# Reading an Interface One Swap at a Time: A Nanobody Against a Bacterial Immunity Protein

The target is a contact-dependent growth inhibition system immunity protein from Streptomyces, and the sequence here may be one domain of it. Proteins of this kind protect bacteria from toxins delivered by neighbouring cells. The binder is a nanobody, a single antibody domain that reaches its target mainly through three loops, CDR1, CDR2 and CDR3.

Target sequence: MRVPLGELSAADLRTLLSRQVALPYVLPFAVRLLIEEPLLDACFYEGDLLLAAVNAPASAWALLPEPGARLRAVITTLPEAMVAGLTRGAAEDLARFVARPEMLR

Starting nanobody: QVQLQESGGGLVQAGGSLRLSCAASGRTFSIIYVGWFRQAPGKEREFVAAVKWRSGKTYNADSVKGRFTISRDNAKNTVSLQMNSLKPEDTAVYYCAAQARGVSSDSIFHYWGQGTQVTVSS

Computed backbone of the complex, before any changes:
Amino acid sequence: MRVPLGELSAADLRTLLSRQVALPYVLPFAVRLLIEEPLLDACFYEGDLLLAAVNAPASAWALLPEPGARLRAVITTLPEAMVAGLTRGAAEDLARFVARPEMLR
Amino acid sequence: QVQLQESGGGLVQAGGSLRLSCAASGRTFSIIYVGWFRQAPGKEREFVAAVKWRSGKTYNADSVKGRFTISRDNAKNTVSLQMNSLKPEDTAVYYCAAQARGVSSDSIFHYWGQGTQVTVSS
Repeated sequence: MRVPLGELSAADLRTLLSRQVALPYVLPFAVRLLIEEPLLDACFYEGDLLLAAVNAPASAWALLPEPGARLRAVITTLPEAMVAGLTRGAAEDLARFVARPEMLR
Repeated sequence: QVQLQESGGGLVQAGGSLRLSCAASGRTFSIIYVGWFRQAPGKEREFVAAVKWRSGKTYNADSVKGRFTISRDNAKNTVSLQMNSLKPEDTAVYYCAAQARGVSSDSIFHYWGQGTQVTVSS
């Protein structure tokens, strides 16, 4: 990656998340975008960045309790009707993330 | 900063219709979604419907699907909720809400109107 982290696009962030590159540094930037626009279409579909972020390994999120808590708070406010419009399995992925042990800490 | 003002509430008999309006002002270019929520006495606020500002894609709670239609007029910065086949259980204060870019929040909807009362008599 040749772009400084402060200049990464949403598409760059989704790519780095899917490749599990620099997760402790990438996840906080992704969270900042997601708390403003949780269903952001970064490159493929509505919610793609959100789903890439919540599917990051629990070990990466364990290093980031405050960003994780902020994202979980926003996710709990998503209307079910808007989540139903996302990809298959999205609701399950979001519920799994909200229920994770690192959130309960 | 987006300001939202609801209008169109009132008293109607079961089976009747009402049309609510929400006027947006301020930084309306930043709006991503506008939606309607409602809160009946003693109950939690619940989602009713939303529209994505740019695309016009709509979302409806199951409880109102087929009866309520949300629509937008971006030229006038307004969103409407057409409510048909009203039931007594639709009685609530209806709130307009917006999600906008550049606002950091723990909630998907950042701006809220003051609400308009809808009362459906049997």

Every structure and every outcome below is computed by a prediction model; none is measured. Residues are numbered sequentially along each chain, so the nanobody numbers don't follow an antibody scheme.

The site on the target has two characters. One part is acidic, with Glu36, Glu37 and Glu46. The other is largely greasy, with Pro38, Leu39, Ala73, Val74, Leu78, Pro79, Ala81 and Met82, and with Thr77 and the basic Arg70 nearby.

In the starting model, the nanobody's Lys52 and Lys57 form salt bridges with target Glu46, and Arg101 forms one with Glu37. Tyr33 and Tyr59 hydrogen-bond to Glu46 and rest on Met82. From CDR3, Ile108 and Phe109 cover the greasy part, helped by Phe47 from the framework. Each variant below is built on the best sequence so far, called the parent sequence.

## 1. Ser105 and Asp106, in CDR3

What happens with glycine in place of Ser105 and tryptophan in place of Asp106? The modelled interface improves, and both swaps are carried forward. Asp106 rests only on target Ala73, while Trp106 covers both Ala73 and Arg70. Position 105 has only marginal contact before and after, although neighbouring Ser104 now reaches Ile35. A likely reason is that the large aromatic ring covers more of the helix than a short acid can, but the two swaps aren't separated here.

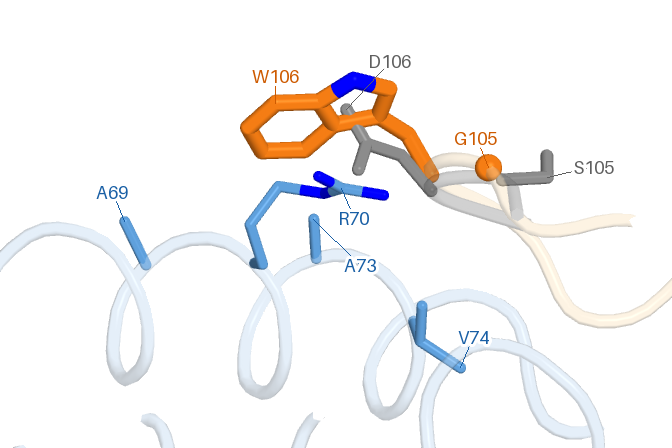
Tryptophan in place of Asp106 and glycine in place of Ser105, with the old side chains in gray, the new ones in orange and target residues Ala69, Arg70, Ala73 and Val74 in blue. Only one of the repeated predictions is pictured each time, with dashes for its possible hydrogen bonds; only those that persist from model to model count as bonds in the text.

## 2. Tyr59 in CDR2 and Arg101 in CDR3

Can the nanobody take leucine in place of Tyr59 together with asparagine in place of Arg101? This variant is a far poorer predicted binder, so the parent sequence stands. Tyr59 hydrogen-bonds to target Glu46 and lies against Ala81 and Met82; Leu59 keeps only Met82. Arg101 has a salt bridge with Glu37, and Asn101 has no lasting contact. The pair probably suffers because polar and charged partners for two glutamates disappear together, though the share of each is unknown.

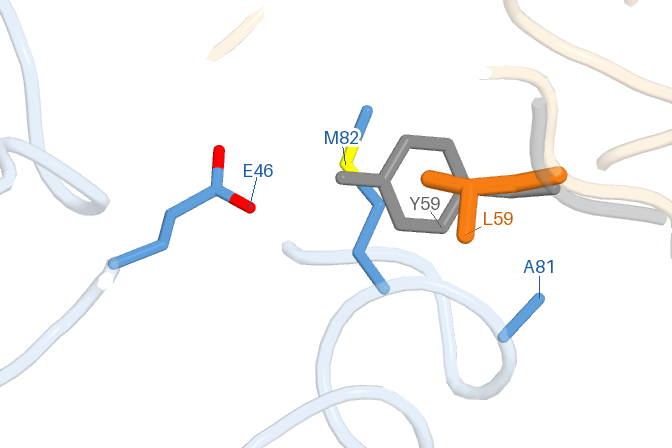
Leucine in place of Tyr59, near target residues Glu46, Ala81 and Met82.

## 3. Gln99, in CDR3

Does histidine in place of Gln99 suit the acidic edge of the site? It comes out behind the parent sequence in the prediction and is dropped. The side chain of Gln99 hydrogen-bonds to the backbone of target Glu36. His99 keeps that bond and even adds contact with Glu36 itself, while Ser104 nearby loses its touch on Ile35. That small loss hardly accounts for the result, and the contacts leave it largely unexplained.

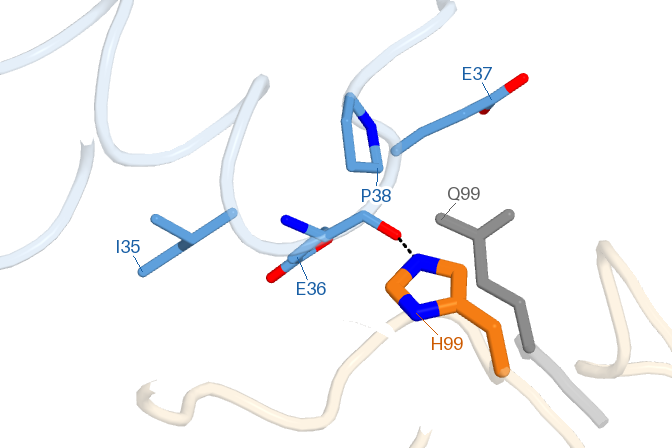
Histidine in place of Gln99, near target residues Ile35, Glu36, Glu37 and Pro38.

## 4. Tyr33 in CDR1 and His110 in CDR3

What if methionine stands in place of Tyr33 and tyrosine in place of His110? Predicted affinity falls, and neither swap is kept. Tyr33 touches target Leu39 and Met82 and hydrogen-bonds to Glu46. Met33 holds on to Met82 alone. At position 110, the slight contact of histidine with Ile35 and Glu36 gives way to no lasting contact. Methionine is greasy enough for Met82 but has no hydroxyl to offer Glu46, which may be part of the cost.

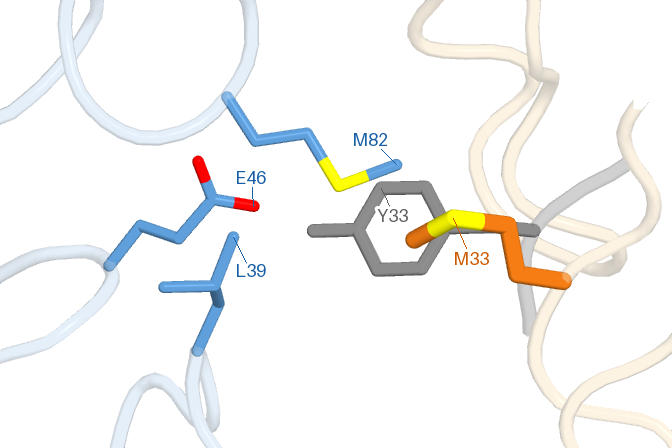
Methionine in place of Tyr33, near target residues Leu39, Glu46 and Met82.

## 5. Ser107, in CDR3

Is there room for a charge, with aspartate in place of Ser107? The modelled interaction gets weaker, and serine stays. Both side chains rest on target Thr77, so the listed contacts show no difference. One possible reason is the new negative charge, which gains no partner here on a target surface that already carries several glutamates.

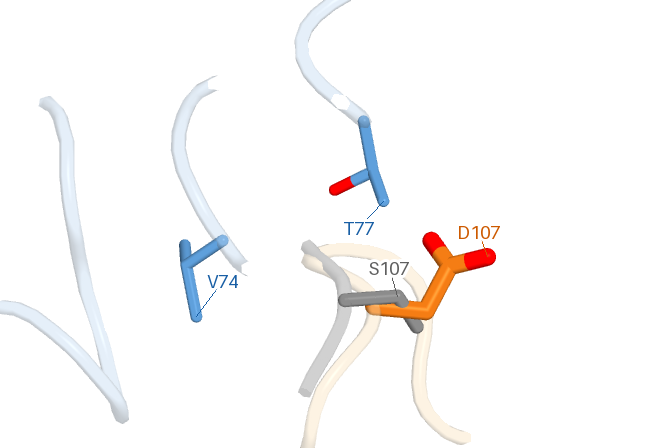
Aspartate in place of Ser107, near target residues Val74 and Thr77.

## 6. Tyr59 in CDR2 and Gly105 in CDR3

How much does the tyrosine hydroxyl matter, with phenylalanine in place of Tyr59 and serine returning in place of Gly105? The modelled interface deteriorates, and the parent sequence is unchanged. Phe59 still lies against target Ala81 and Met82, but the hydrogen bond to Glu46 is gone. Position 105 remains at the margin, and Ser104 loses its contact with Ile35. The missing hydroxyl is a plausible cause, though the serine swap could contribute too.

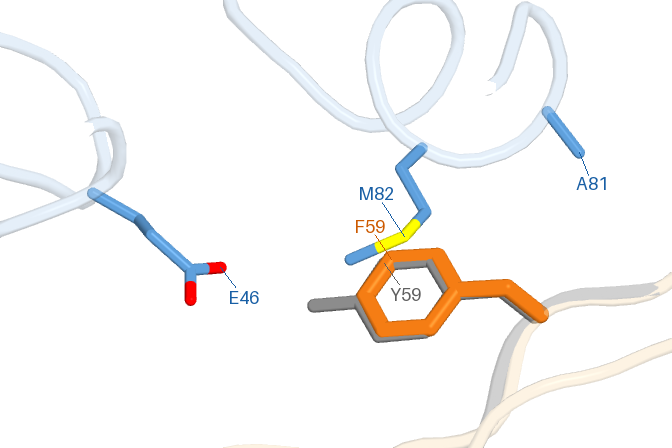
Phenylalanine in place of Tyr59, near target residues Glu46, Ala81 and Met82.

## 7. Ile108, in CDR3

Would an aromatic ring, phenylalanine in place of Ile108, fit the greasy part of the site? This variant is a better predicted binder, and Phe108 joins the parent sequence. Ile108 sits against target Pro38, Thr77 and Leu78. Phe108 keeps Pro38 and Leu78 and adds Leu39 and Met82, while the backbone at this position still hydrogen-bonds to Thr77. The wider, flat side chain probably buries more greasy surface. Ser104 also trades its contact with Ile35 for a hydrogen bond to Glu36.

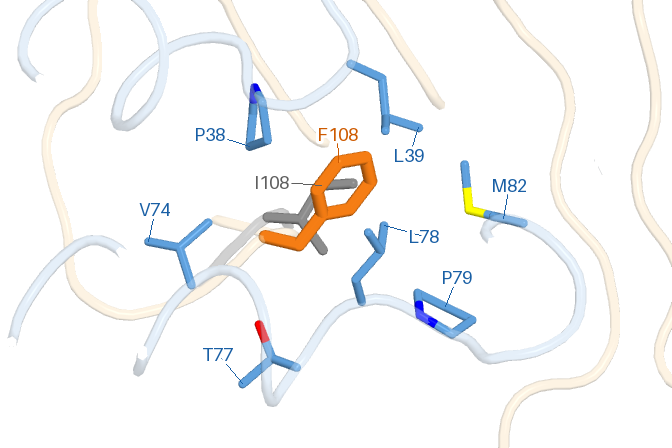
Phenylalanine in place of Ile108, near target residues Pro38, Leu39, Val74, Thr77, Leu78, Pro79 and Met82.

## 8. Ile32 in CDR1 and Lys52 in CDR2

What do two asparagines do, one in place of Ile32 and one in place of Lys52? The variant comes out ahead in the prediction, and both are carried forward. Ile32 merely rests on target Glu37; Asn32 keeps that contact and adds a side-chain hydrogen bond to the backbone of Glu36. Lys52 gives up its salt bridge with Glu46 for a hydrogen bond from Asn52.

The surroundings rearrange as well. Arg54 takes over the salt bridge with Glu37 that Arg101 loses, Lys57 reaches the backbone of Gly85, and Ala50 meets Met82, while Ser104 lets go of Glu36. A polar side chain at position 32 plausibly suits this polar edge better than a greasy one, but the gain belongs to the pair.

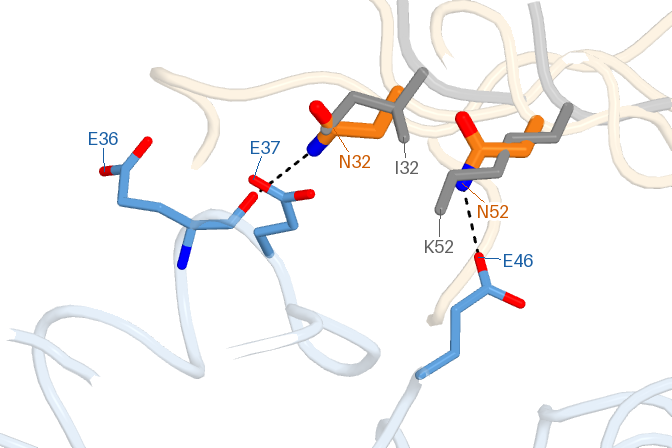
Asparagine in place of Ile32 and of Lys52, near target residues Glu36, Glu37 and Glu46.

## 9. Gly102 and Trp106, in CDR3

What follows from histidine in place of Gly102 and aspartate in place of Trp106? Predicted affinity drops, and the parent sequence is retained. His102 keeps the backbone hydrogen bond to target Glu36 and adds another to the same residue. Trp106 covers Ala69, Arg70 and Ala73, whereas Asp106 only grazes Thr77. Lys57 also loses its salt bridge with Glu46. The lost aromatic cover is a likely contributor, but the histidine swap can't be cleared.

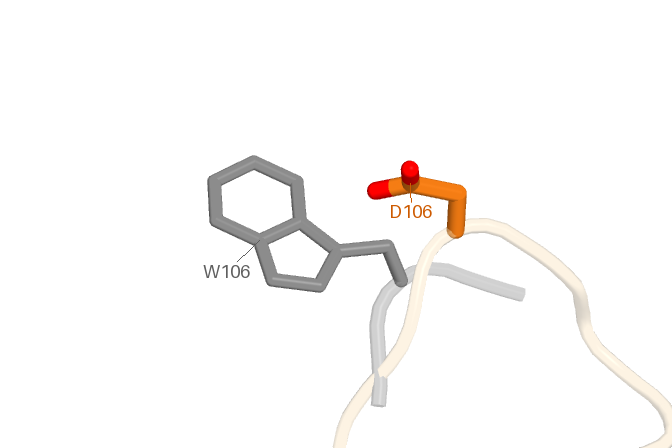
Aspartate in place of Trp106, with the old binder laid onto the new pose and no target residue close enough to be drawn.

## 10. Gly102 and Phe108, in CDR3

Can the loop accept proline in place of Gly102 and leucine in place of Phe108? The modelled interaction becomes much weaker, and both swaps are discarded. Gly102 hydrogen-bonds through its backbone to target Glu36; Pro102 has no lasting contact. Phe108 touches Pro38, Leu39, Val74, Leu78 and Met82, and Leu108 keeps only Pro38 and Met82, along with the backbone bond to Thr77. Leucine is greasy but smaller and not aromatic, which may explain its reduced reach. How the damage divides between the swaps is unclear.

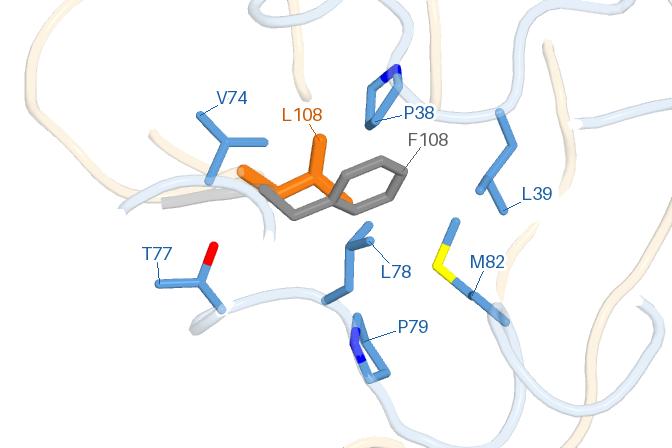
Leucine in place of Phe108, near target residues Pro38, Leu39, Val74, Thr77, Leu78, Pro79 and Met82.

## 11. Asn52 in CDR2 and Ser104 in CDR3

Does it matter if valine stands in place of Asn52 and proline in place of Ser104? The prediction hardly moves, and the parent sequence stays as it is. Asn52 hydrogen-bonds to target Glu46, while Val52 only brushes it. Position 104 has slight contact with Arg70 either way, and Gly105 gains a backbone hydrogen bond to Arg70. That new bond may offset the lost one, or neither may count for much.

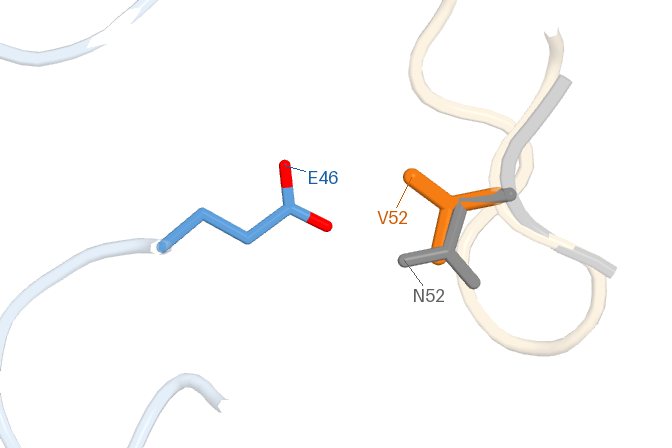
Valine in place of Asn52, near target residue Glu46.

## 12. Tyr33 in CDR1 and Phe108 in CDR3

What about phenylalanine in place of Tyr33 with leucine in place of Phe108? This variant falls far behind the parent sequence in the prediction and goes no further. Phe33 still lies against target Leu39 and Met82 and now against Glu46, but without the hydrogen bond. Leu108 loses Leu39, Val74 and the backbone bond to Thr77. Asn32 and Lys57 also lose their polar contacts with Glu36 and Glu46. A missing hydroxyl and a smaller greasy side chain both plausibly hurt, in unknown proportion.

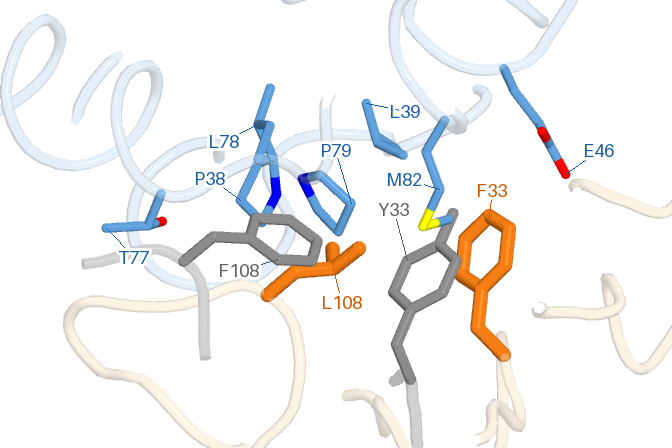
Leucine in place of Phe108 and phenylalanine in place of Tyr33, near target residues Pro38, Leu39, Glu46, Thr77, Leu78, Pro79 and Met82.

## 13. Trp106, in CDR3

Is any greasy side chain enough here, for instance isoleucine in place of Trp106? The modelled interface gets worse, and tryptophan stays. Ile106 keeps target Ala73 but loses Ala69 and Arg70. It gains a backbone hydrogen bond to Thr77, while Ser107 and Phe108 give up contacts with Thr77 and Val74. With only one swap made, the result points to position 106, where isoleucine is probably too small to cover what the indole ring covers.

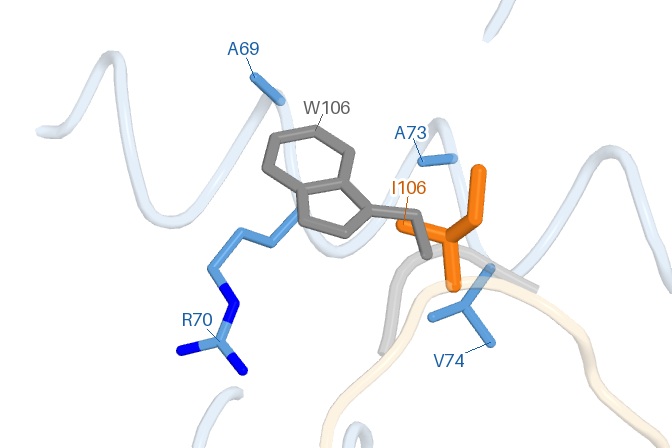
Isoleucine in place of Trp106, near target residues Ala69, Arg70, Ala73 and Val74.

## 14. Gln99 and Gly105, in CDR3

How does the loop cope with valine in place of Gln99 and aspartate in place of Gly105? It is a much poorer predicted binder, and the parent sequence holds. Gln99 loses its side-chain hydrogen bond to the backbone of target Glu36, since Val99 has no polar group to make one. Asp105 makes only slight contact with Val74. Some contacts appear elsewhere, including one from Asn32 to Glu37, but Lys57 and Tyr59 both let go of Gly85. The lost polar group is a reasonable suspect, with the added charge another.

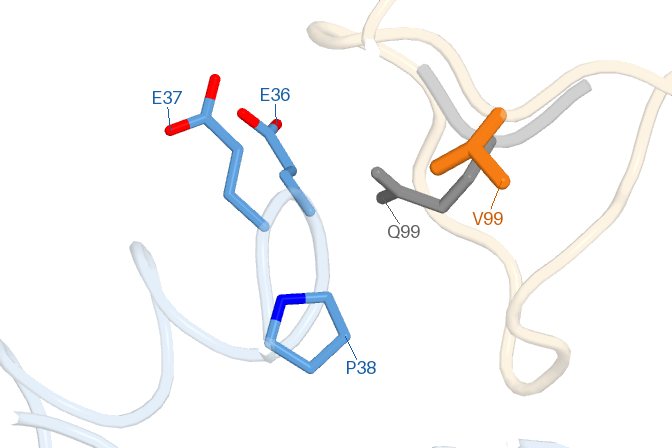
Valine in place of Gln99, near target residues Glu36, Glu37 and Pro38.

## 15. Arg101 and Phe109, in CDR3

Can smaller side chains serve, with serine in place of Arg101 and leucine in place of Phe109? Predicted affinity falls sharply, and both swaps are rejected. Arg101 rests on target Glu36, and Ser101 only skims Glu37. Phe109 covers Pro79 and Met82, and Leu109 has no lasting contact. The whole binding pose shifts: Trp106 moves onto Pro38, Leu78 and Pro79, while Asn32 and Arg54 lose their contacts with Glu36 and Glu37. Losing bulk at both places may loosen the original fit, but the shift prevents a finer reading.

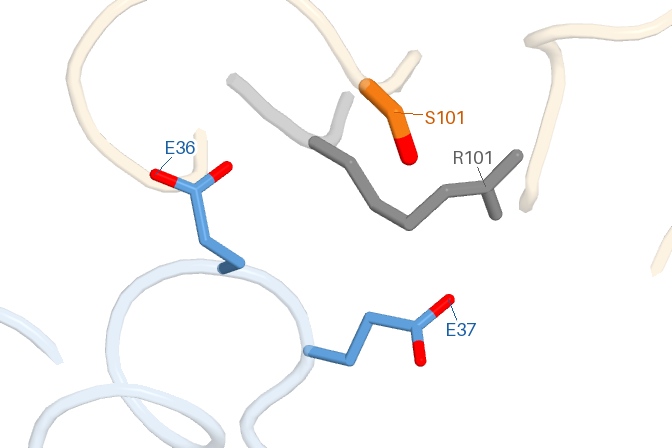
Serine in place of Arg101, near target residues Glu36 and Glu37.

## 16. Trp106, in CDR3

And a small polar side chain, threonine in place of Trp106? The variant ranks behind the parent sequence in the prediction, so tryptophan remains. Thr106 loses target Ala69, Arg70 and Ala73 and just grazes Thr77. Ser107 also leaves Thr77, and Lys57 exchanges its salt bridge with Glu46 for looser contact. Threonine probably has too little surface to replace the aromatic ring.

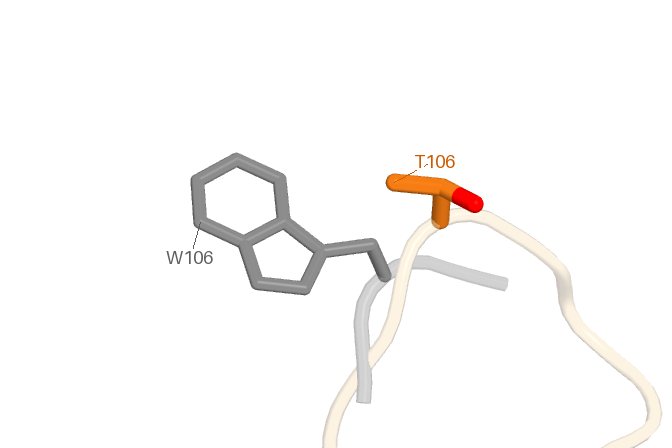
Threonine in place of Trp106, with the old binder laid onto the new pose and no target residue close enough to be drawn.

## 17. Ser107, in CDR3

What does asparagine in place of Ser107 change? Next to nothing: predicted affinity stays about level, and serine is kept. Asn107 rests on target Thr77 just as serine does. Asparagine is close to aspartate in size but uncharged, so the weaker result with aspartate at this position probably reflects its charge more than its size.

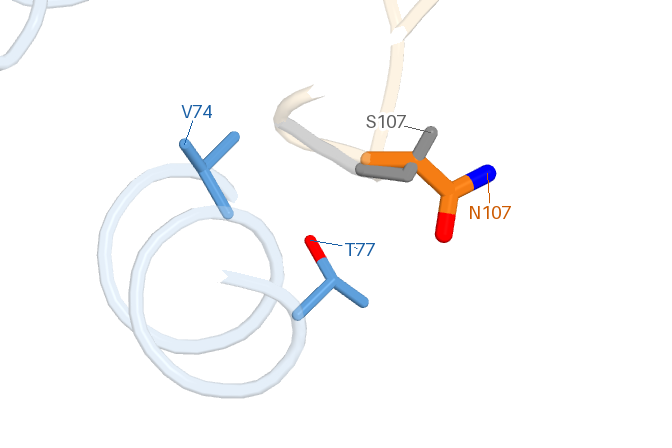
Asparagine in place of Ser107, near target residues Val74 and Thr77.

## The sequence that comes through

The overall best is the parent sequence left standing after variant 8. It differs from the start by Asn32, Asn52, Gly105, Trp106 and Phe108, and it is a far better predicted binder than the starting nanobody.

Final nanobody: QVQLQESGGGLVQAGGSLRLSCAASGRTFSINYVGWFRQAPGKEREFVAAVNWRSGKTYNADSVKGRFTISRDNAKNTVSLQMNSLKPEDTAVYYCAAQARGVSGWSFFHYWGQGTQVTVSS

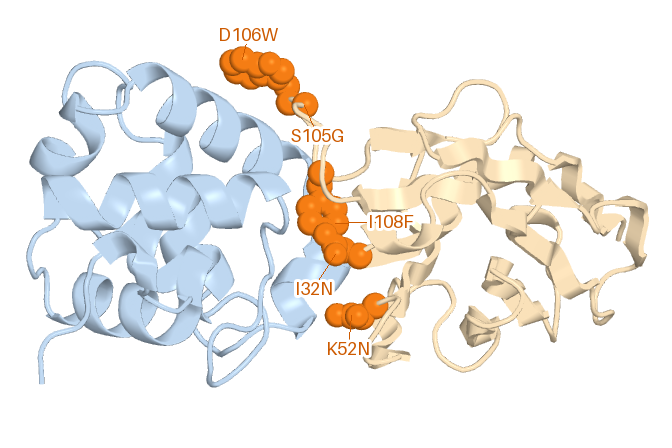
The whole final complex, with the target in pale blue, the binder in pale orange and the side chains that differ from the start as orange spheres.

## What this target wants from a binder

The predictions favor broad aromatic side chains from CDR3 over the greasy part of the target. Position 106 is the clearest case: isoleucine and threonine, each tried alone, both do worse than tryptophan, and aspartate does worse in a pair. At position 108, phenylalanine alone beats isoleucine, and both variants with leucine fall far behind, though each carries a second swap. Phe109 also looks worth keeping, on the evidence of one paired variant.

Around Glu46, the predictions favor tyrosine at positions 33 and 59, where a ring meets Met82 and a hydroxyl meets the acid. Every replacement tried there does worse, but always alongside another swap. Position 52 seems more forgiving: lysine gives way to asparagine in an improved pair, and valine in another pair changes little.

Along Glu36 and Glu37, polar or basic side chains look suitable: asparagine at 32, glutamine at 99 and arginine at 101. Histidine alone at 99 does worse despite keeping its hydrogen bond, so a retained contact is no guarantee. Gly102 is best left alone, since both variants that change it lose ground, again in pairs.

The main thing to avoid is added negative charge. Aspartate does worse at 107 by itself, and at 105 and 106 in pairs, while neutral asparagine at 107 is tolerated. Small side chains in place of the large aromatic ones are the other predicted weakness.